Q: The target is an HPF/RaiA family ribosome-associated protein from Pseudoalteromonas: MRKTEVDMKLNLIGVDEPIGAASKVAFVKAINAALHRYTQNIRKINVRIEKQKSKQTDKFTLCHLELLLPGLPTLTVKAKGKTLIQALNRALHNSKQILKQNYFKLSQ

The starting design is an 85-residue minibinder: EEEEGEGEEVTAEEFLRVLDEIQAKLDRFKAKSGGDTAAERKYAREVREAKANTRRYRKDPITGRTFNAARSFFRRQFRKMVAAN

In silico complex, binder last:
Amino acid sequence: MRKTEVDMKLNLIGVDEPIGAASKVAFVKAINAALHRYTQNIRKINVRIEKQKSKQTDKFTLCHLELLLPGLPTLTVKAKGKTLIQALNRALHNSKQILKQNYFKLSQ
Amino acid sequence: EEEEGEGEEVTAEEFLRVLDEIQAKLDRFKAKSGGDTAAERKYAREVREAKANTRRYRKDPITGRTFNAARSFFRRQFRKMVAAN
Repeated sequence: MRKTEVDMKLNLIGVDEPIGAASKVAFVKAINAALHRYTQNIRKINVRIEKQKSKQTDKFTLCHLELLLPGLPTLTVKAKGKTLIQALNRALHNSKQILKQNYFKLSQ
Repeated sequence: EEEEGEGEEVTAEEFLRVLDEIQAKLDRFKAKSGGDTAAERKYAREVREAKANTRRYRKDPITGRTFNAARSFFRRQFRKMVAAN
């Protein structure tokens, strides 16, 4: 029986266009899967996904993550990917590494 | 020696006191160093953000060992900042 469990609040914004319902479901699933060990320590996740449409040489997706953590500095991560989900997954991976290495000891 | 079981949980109020102590140490260190290095600026920003986040969520139930980890993080980072100078 768990005391003091708080669901993370999630704010997910597509900068260029609204994120479709199916994509939102996939993104929420990916976020929960990546950060499930830290859900008790994260109060809010702000996600902004921006598609770079016409750079001279490359098209890519940029994902901005901002994690609000009680007692810790706000964690901000950016990542690039070929698709929205790839950029998000890379940003989530980087966030997890920072949380693990700098802020939280793993469960023993 | 703090071991055994779940360990101790640092309260939000205790952690805010720790951050105040850290701020005082930082102020003294900056006065001695005479510097405004990138490491000092980063550490100061992190302390400010941690205080804001602690106050923002102080009415929420404390979950996990967030403040214990935060205390350890800031103590560790202070030593690293001092050693880098």

Where do they meet?

A: The site centres on a target loop, Leu69 through Thr74, with Asn41, Arg43 and Asn102 through Phe104 nearby. The binder meets it mainly with helices 2 and 3, helped by the loop between them and by Phe15 on helix 1. All structures and binding outcomes here are computational estimates, and none has been measured.

Q: With the starting design as the current lead, is complex formation favoured or disfavoured by Arg56Ile?

A: Disfavoured, in the prediction. Arg56, on binder helix 2, only grazes target Leu68, and with isoleucine no reliable bound arrangement emerges. So faint a contact does not explain the loss.

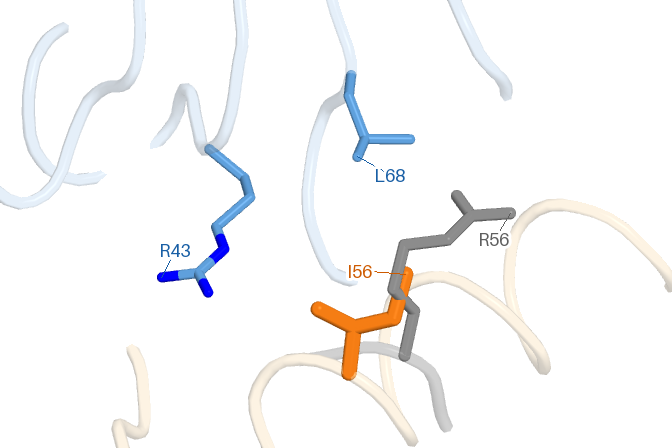
Arg56Ile near target Arg43 and Leu68, with the old side chain gray, the new one orange and target residues blue. Only one of the repeated predictions is pictured each time, with dashes for its possible hydrogen bonds; the description keeps to bonds found in a majority of the models.

Q: Is the Tyr57Trp variant a tighter or a looser binder than the current lead?

A: It is predicted to be far looser. Tyr57, also on helix 2, rests against target Arg43 and Pro70, while the tryptophan variant has no dependable placement. The larger double ring may fit that surface poorly.

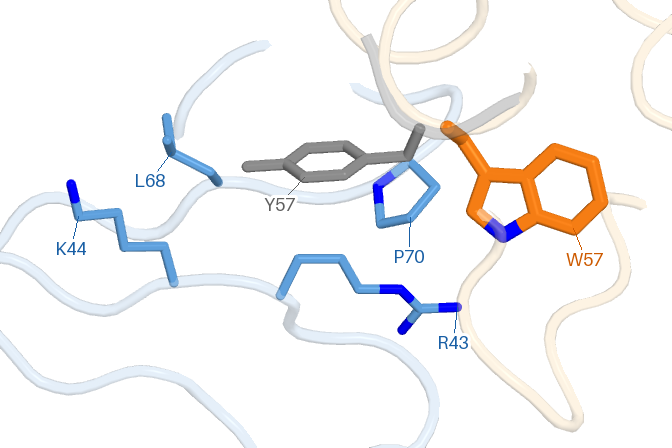
Tyr57Trp overlaid on the lead's pose, with target Arg43, Lys44, Leu68 and Pro70.

Q: Does Ala50Ile help or hurt?

A: It hurts predicted binding. The methyl group of Ala50, on helix 2, sits against target Leu72. With isoleucine the complex becomes uncertain, which suggests there is little room for a branched side chain.

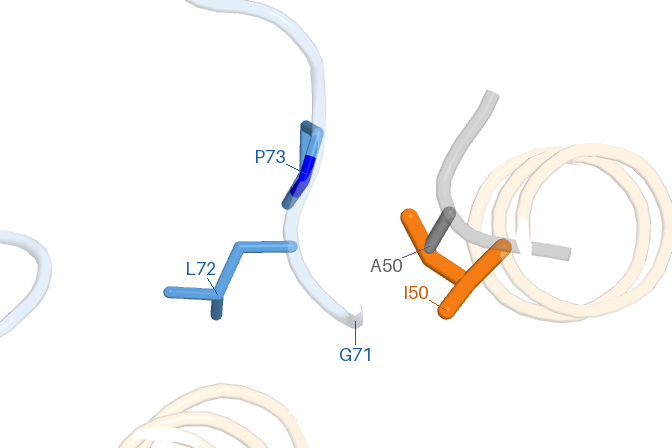
Ala50Ile beside target Gly71, Leu72 and Pro73.

Q: Does Ala50Leu favour or disfavour the complex?

A: It strongly disfavours the modelled complex. Alanine's contact with target Leu72 gives way to no convincing fit. Leucine generally suits helices, so its bulk is a likelier cause than damage to the helix.

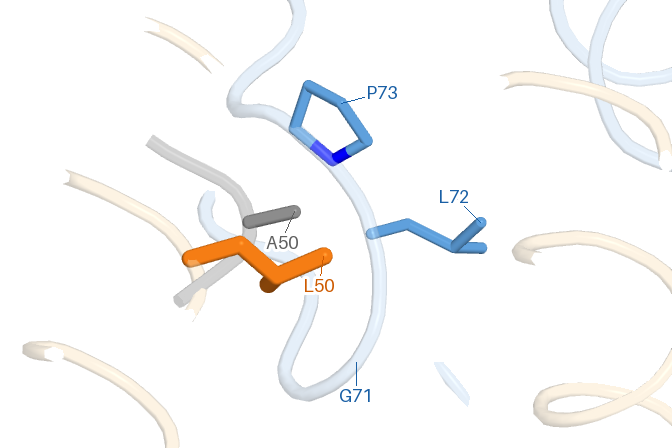
Ala50Leu beside target Gly71, Leu72 and Pro73.

Q: Is Ala50Gly tighter or looser than the current lead?

A: Far looser, as computed, with no settled binding mode. Glycine removes the methyl that meets target Leu72 and makes a helix more flexible. Alanine seems to offer enough side chain to touch the loop without crowding it.

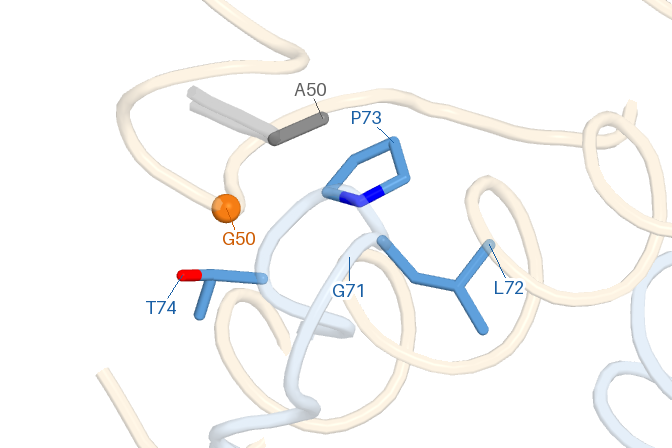
Ala50Gly overlaid on the lead's pose, with target Gly71 through Thr74.

Q: Does Asn53Ile help or hurt?

A: Neither; predicted binding is about the same, so the lead stands. Asn53, on helix 2, hydrogen bonds to target Thr74 and the backbone of Leu69 and Leu72. Isoleucine instead lies against target Leu68 and Pro70. Binder Phe67 also loses contact with target Pro70 and Gly71, and binder Ala70 with Gly71. The new nonpolar packing may offset these losses.

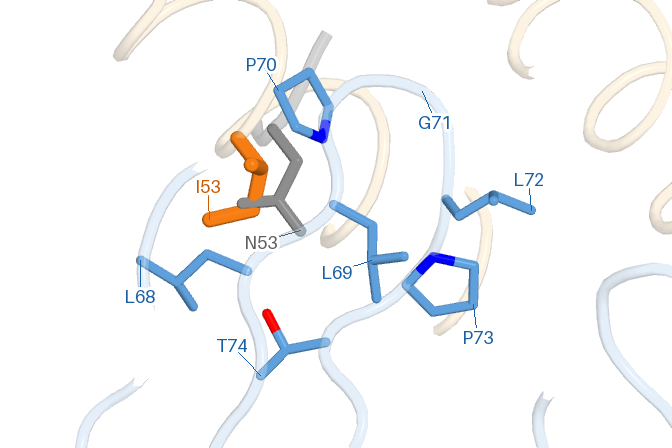
Asn53Ile alongside target Leu68 through Thr74.

Q: Is complex formation favoured by Tyr57Met?

A: It is strongly disfavoured in the prediction. Where tyrosine covers target Arg43 and Pro70, methionine yields no trustworthy complex. A thin, flexible, nonpolar chain may be a poor substitute for a flat ring with a polar tip.

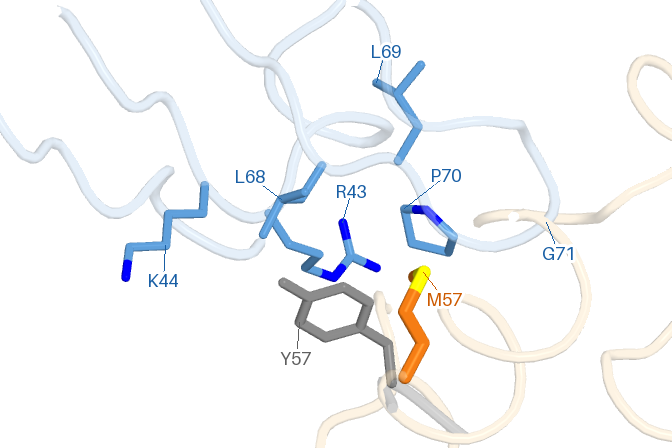
Tyr57Met overlaid on the lead's pose, with target Arg43, Lys44 and Leu68 through Gly71.

Q: Does Asn53Phe make a tighter or a looser binder?

A: A much looser one is expected. Phenylalanine cannot make asparagine's hydrogen bonds to the target loop, and the variant cannot be placed reliably. Isoleucine is tolerated without those bonds, so the ring's size or shape is the likelier problem.

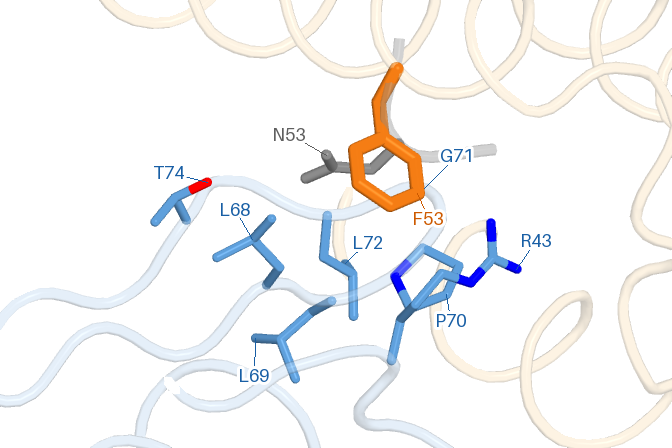
Asn53Phe with target Arg43, Leu68 through Leu72, and Thr74.

Q: Does Tyr57Gln help or hurt?

A: It hurts modelled binding. Glutamine keeps the contact with target Pro70 but loses the one with Arg43, and the binder shifts position. Reaching both residues may help hold it in place.

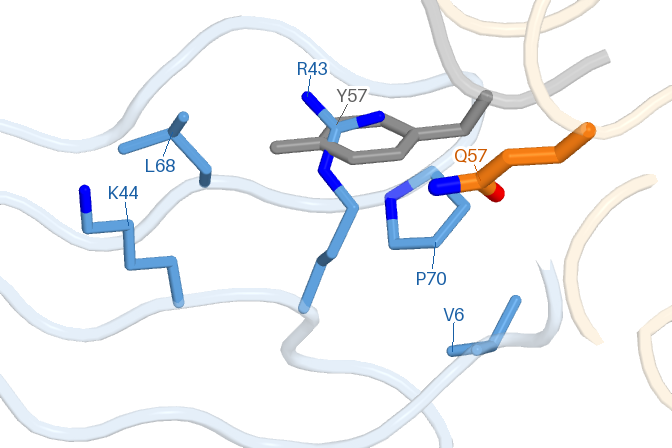
Tyr57Gln among target Val6, Arg43, Lys44, Leu68 and Pro70.

Q: Is the complex favoured or disfavoured by Arg56Trp?

A: Strongly disfavoured, by prediction, and the bound arrangement is unclear. Arginine's light touch on target Leu68 again explains little. Both replacements here are hydrophobic, so its charge or polarity may matter.

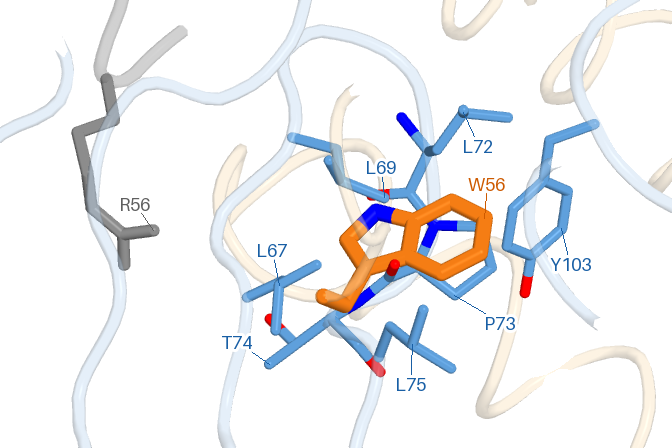
Arg56Trp overlaid on the lead's pose, with target Leu67, Leu69, Leu72 through Leu75, and Tyr103.

Q: Is Tyr57Arg tighter or looser than the current lead?

A: Neither; computed affinity roughly matches, and the lead keeps tyrosine. Arginine still lies against target Arg43 and Pro70, although it brings a positive charge close to that of Arg43. Binder Phe67 again loses target Pro70 and Gly71, and binder Ala70 loses Gly71. A long side chain with a flat, polar end may preserve enough packing to compensate.

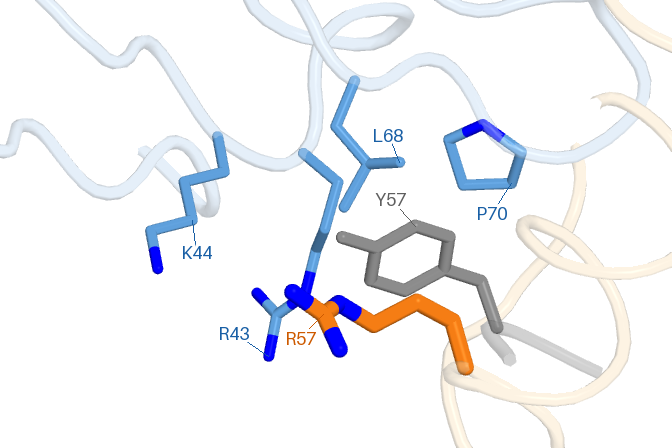
Tyr57Arg beside target Arg43, Lys44, Leu68 and Pro70.

Q: Does Phe73Ser help or hurt?

A: It hurts predicted binding badly. Phe73, on helix 3, bridges two parts of the target, touching Leu72 and Pro73 in the loop and Asn102 and Tyr103 in a helix. The serine variant finds no clear seat, probably because a small polar group cannot fill that space.

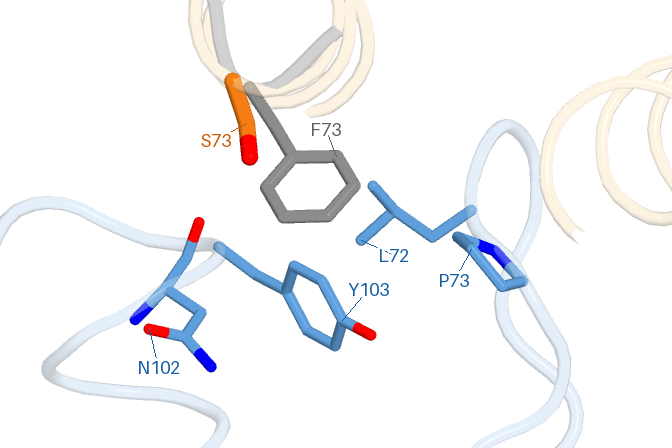
Phe73Ser overlaid on the lead's pose, with target Leu72, Pro73, Asn102 and Tyr103.

Q: Does Phe74Asn favour or disfavour complex formation?

A: It is computed to disfavour it strongly. Phe74, on binder helix 3, leans on target Pro73, and with asparagine no credible complex appears. Aromatic rings pair well with proline, and an amide probably cannot replace that surface.

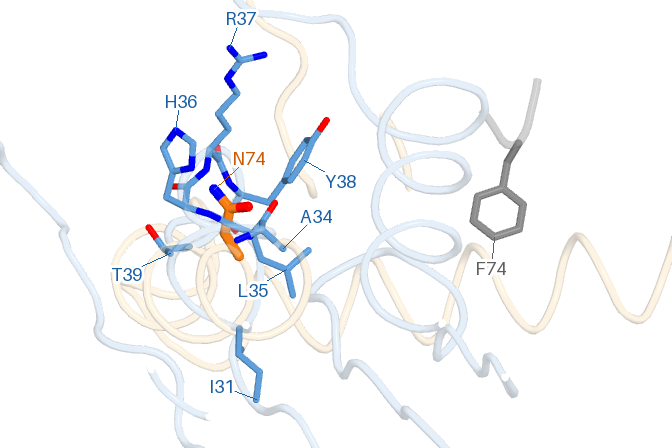
Phe74Asn overlaid on the lead's pose, with target Ile31 and Ala34 through Thr39.

Q: Is the Asn53His variant tighter or looser?

A: Far looser, in the model. Asparagine's hydrogen bonds to target Leu69, Leu72 and Thr74 give way to an ill-defined complex, even though histidine is polar. As with phenylalanine, a rigid ring seems to fit badly here.

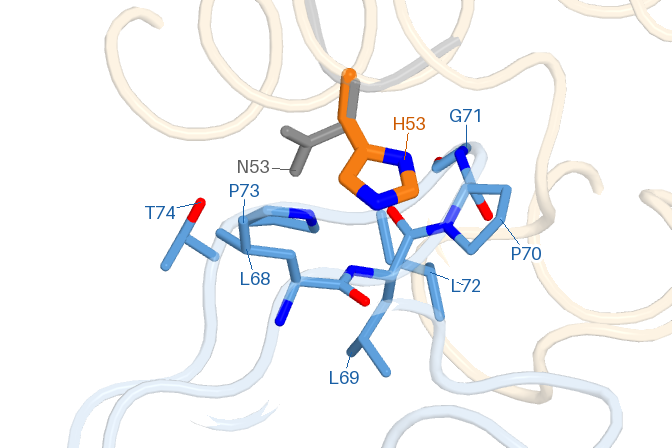
Asn53His overlaid on the lead's pose, with target Leu68 through Thr74.

Q: Does Ala70Ser help or hurt?

A: It is predicted to hurt a great deal. Ala70, on binder helix 3, nestles against target Gly71 and Leu72, and serine leaves the binder's position unresolved. Burying a hydroxyl without a hydrogen-bond partner could be the cost.

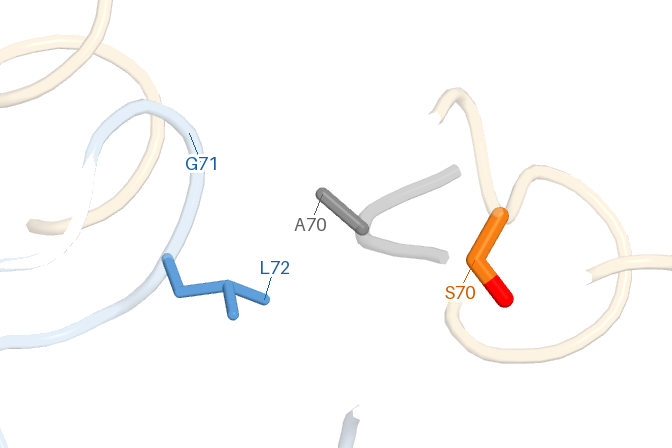
Ala70Ser overlaid on the lead's pose, with target Gly71 and Leu72.

Q: Is complex formation favoured or disfavoured by Thr54Tyr?

A: Favoured, in the prediction, and this variant becomes the current lead. Thr54, on helix 2, hydrogen bonds to the backbone of target Gly71, whereas tyrosine only brushes Pro70 and Gly71. Binder Arg56 now settles against target Leu68, while binder Phe67 loses target Pro70 and Gly71, and binder Ala70 loses Gly71. These contacts do not clearly account for the gain.

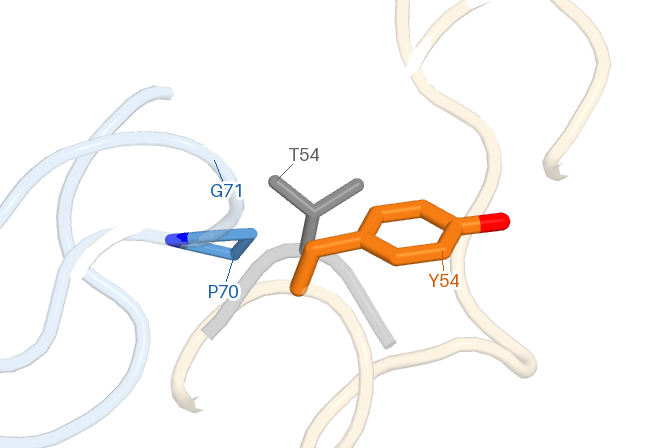
Thr54Tyr beside target Pro70 and Gly71.

Q: With Tyr54 carried forward, is Arg71Lys tighter or looser?

A: Far looser, as computed. Arg71, on binder helix 3, has no consistent contact with the target, yet the lysine variant has no reliable placement despite keeping the charge. The interface contacts offer no explanation.

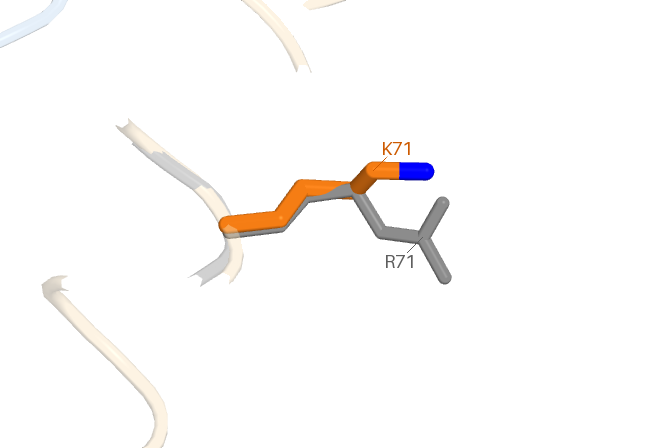
Arg71Lys overlaid on the lead's pose, with no target residue close enough to draw.

Q: Does Phe15Met help or hurt?

A: It hurts modelled binding severely. Phe15 reaches from helix 1 to target Gly71, and with methionine the complex is poorly defined. Glycine leaves the backbone exposed, and a flat ring may cover it better than a flexible chain.

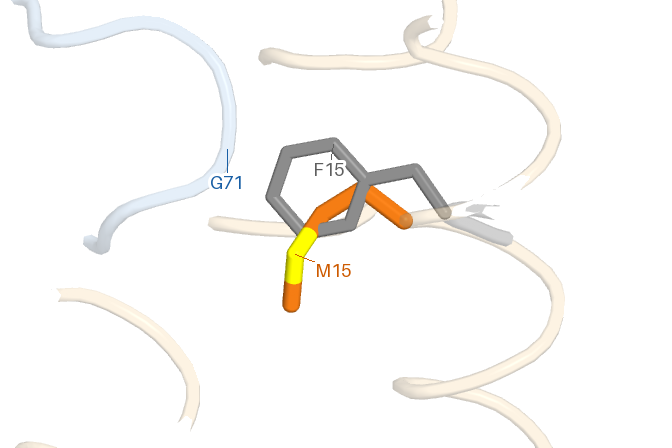
Phe15Met overlaid on the lead's pose, with target Gly71.

Q: Does Thr66Leu favour or disfavour the complex?

A: It favours the predicted complex, and the edit joins the current lead. In the Tyr54 design, Thr66 on helix 3 only skims target Asn41 and Pro70. Leucine packs against both, and binder Arg76 gains contact with target Lys105. The longer nonpolar side chain probably fills space that threonine leaves open.

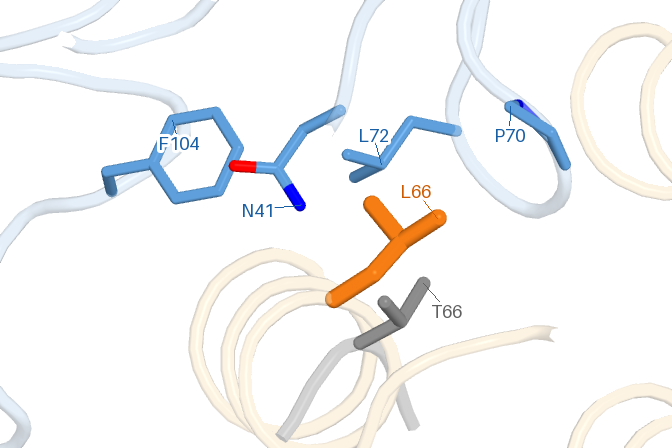
Thr66Leu among target Asn41, Pro70, Leu72 and Phe104.

Q: Which design is best overall?

A: The one with Thr54Tyr and Thr66Leu, which is predicted to bind far better than the start: EEEEGEGEEVTAEEFLRVLDEIQAKLDRFKAKSGGDTAAERKYAREVREAKANYRRYRKDPITGRLFNAARSFFRRQFRKMVAAN

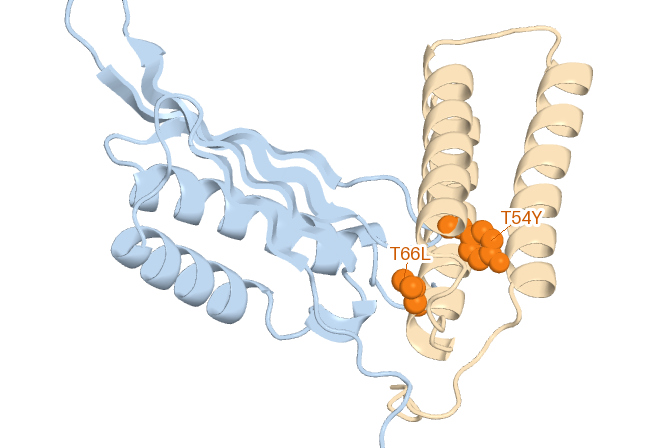
The whole final complex, with the target pale blue, the binder pale orange and the Thr54Tyr and Thr66Leu side chains as orange spheres.

Q: What does this target want from a binder?

A: The predictions favour close, mostly nonpolar cover of the target loop from Pro70 to Pro73. On the binder, that means phenylalanine at 15, 73 and 74, alanine at 50 and 70, and leucine over threonine at 66. Position 57 does best spanning target Arg43 and Pro70, as tyrosine and arginine do, and position 53 accepts either asparagine's hydrogen bonds or isoleucine's packing. Tyr54, Arg56 and Arg71 are preferred too, for reasons their contacts leave unclear.

Polar contacts surround this core in the final model, though no variant tests them. Binder Asp60 forms a salt bridge with target Arg43, and binder Glu49, Arg65, Arg75 and Arg76 supply hydrogen bonds.

The predictions argue against rings at binder position 53, bulk or glycine at 50, and small polar groups at 70, 73 or 74. They also disfavour tryptophan, methionine or glutamine at 57, hydrophobic replacements at 56, and even the mild-looking Phe15Met and Arg71Lys.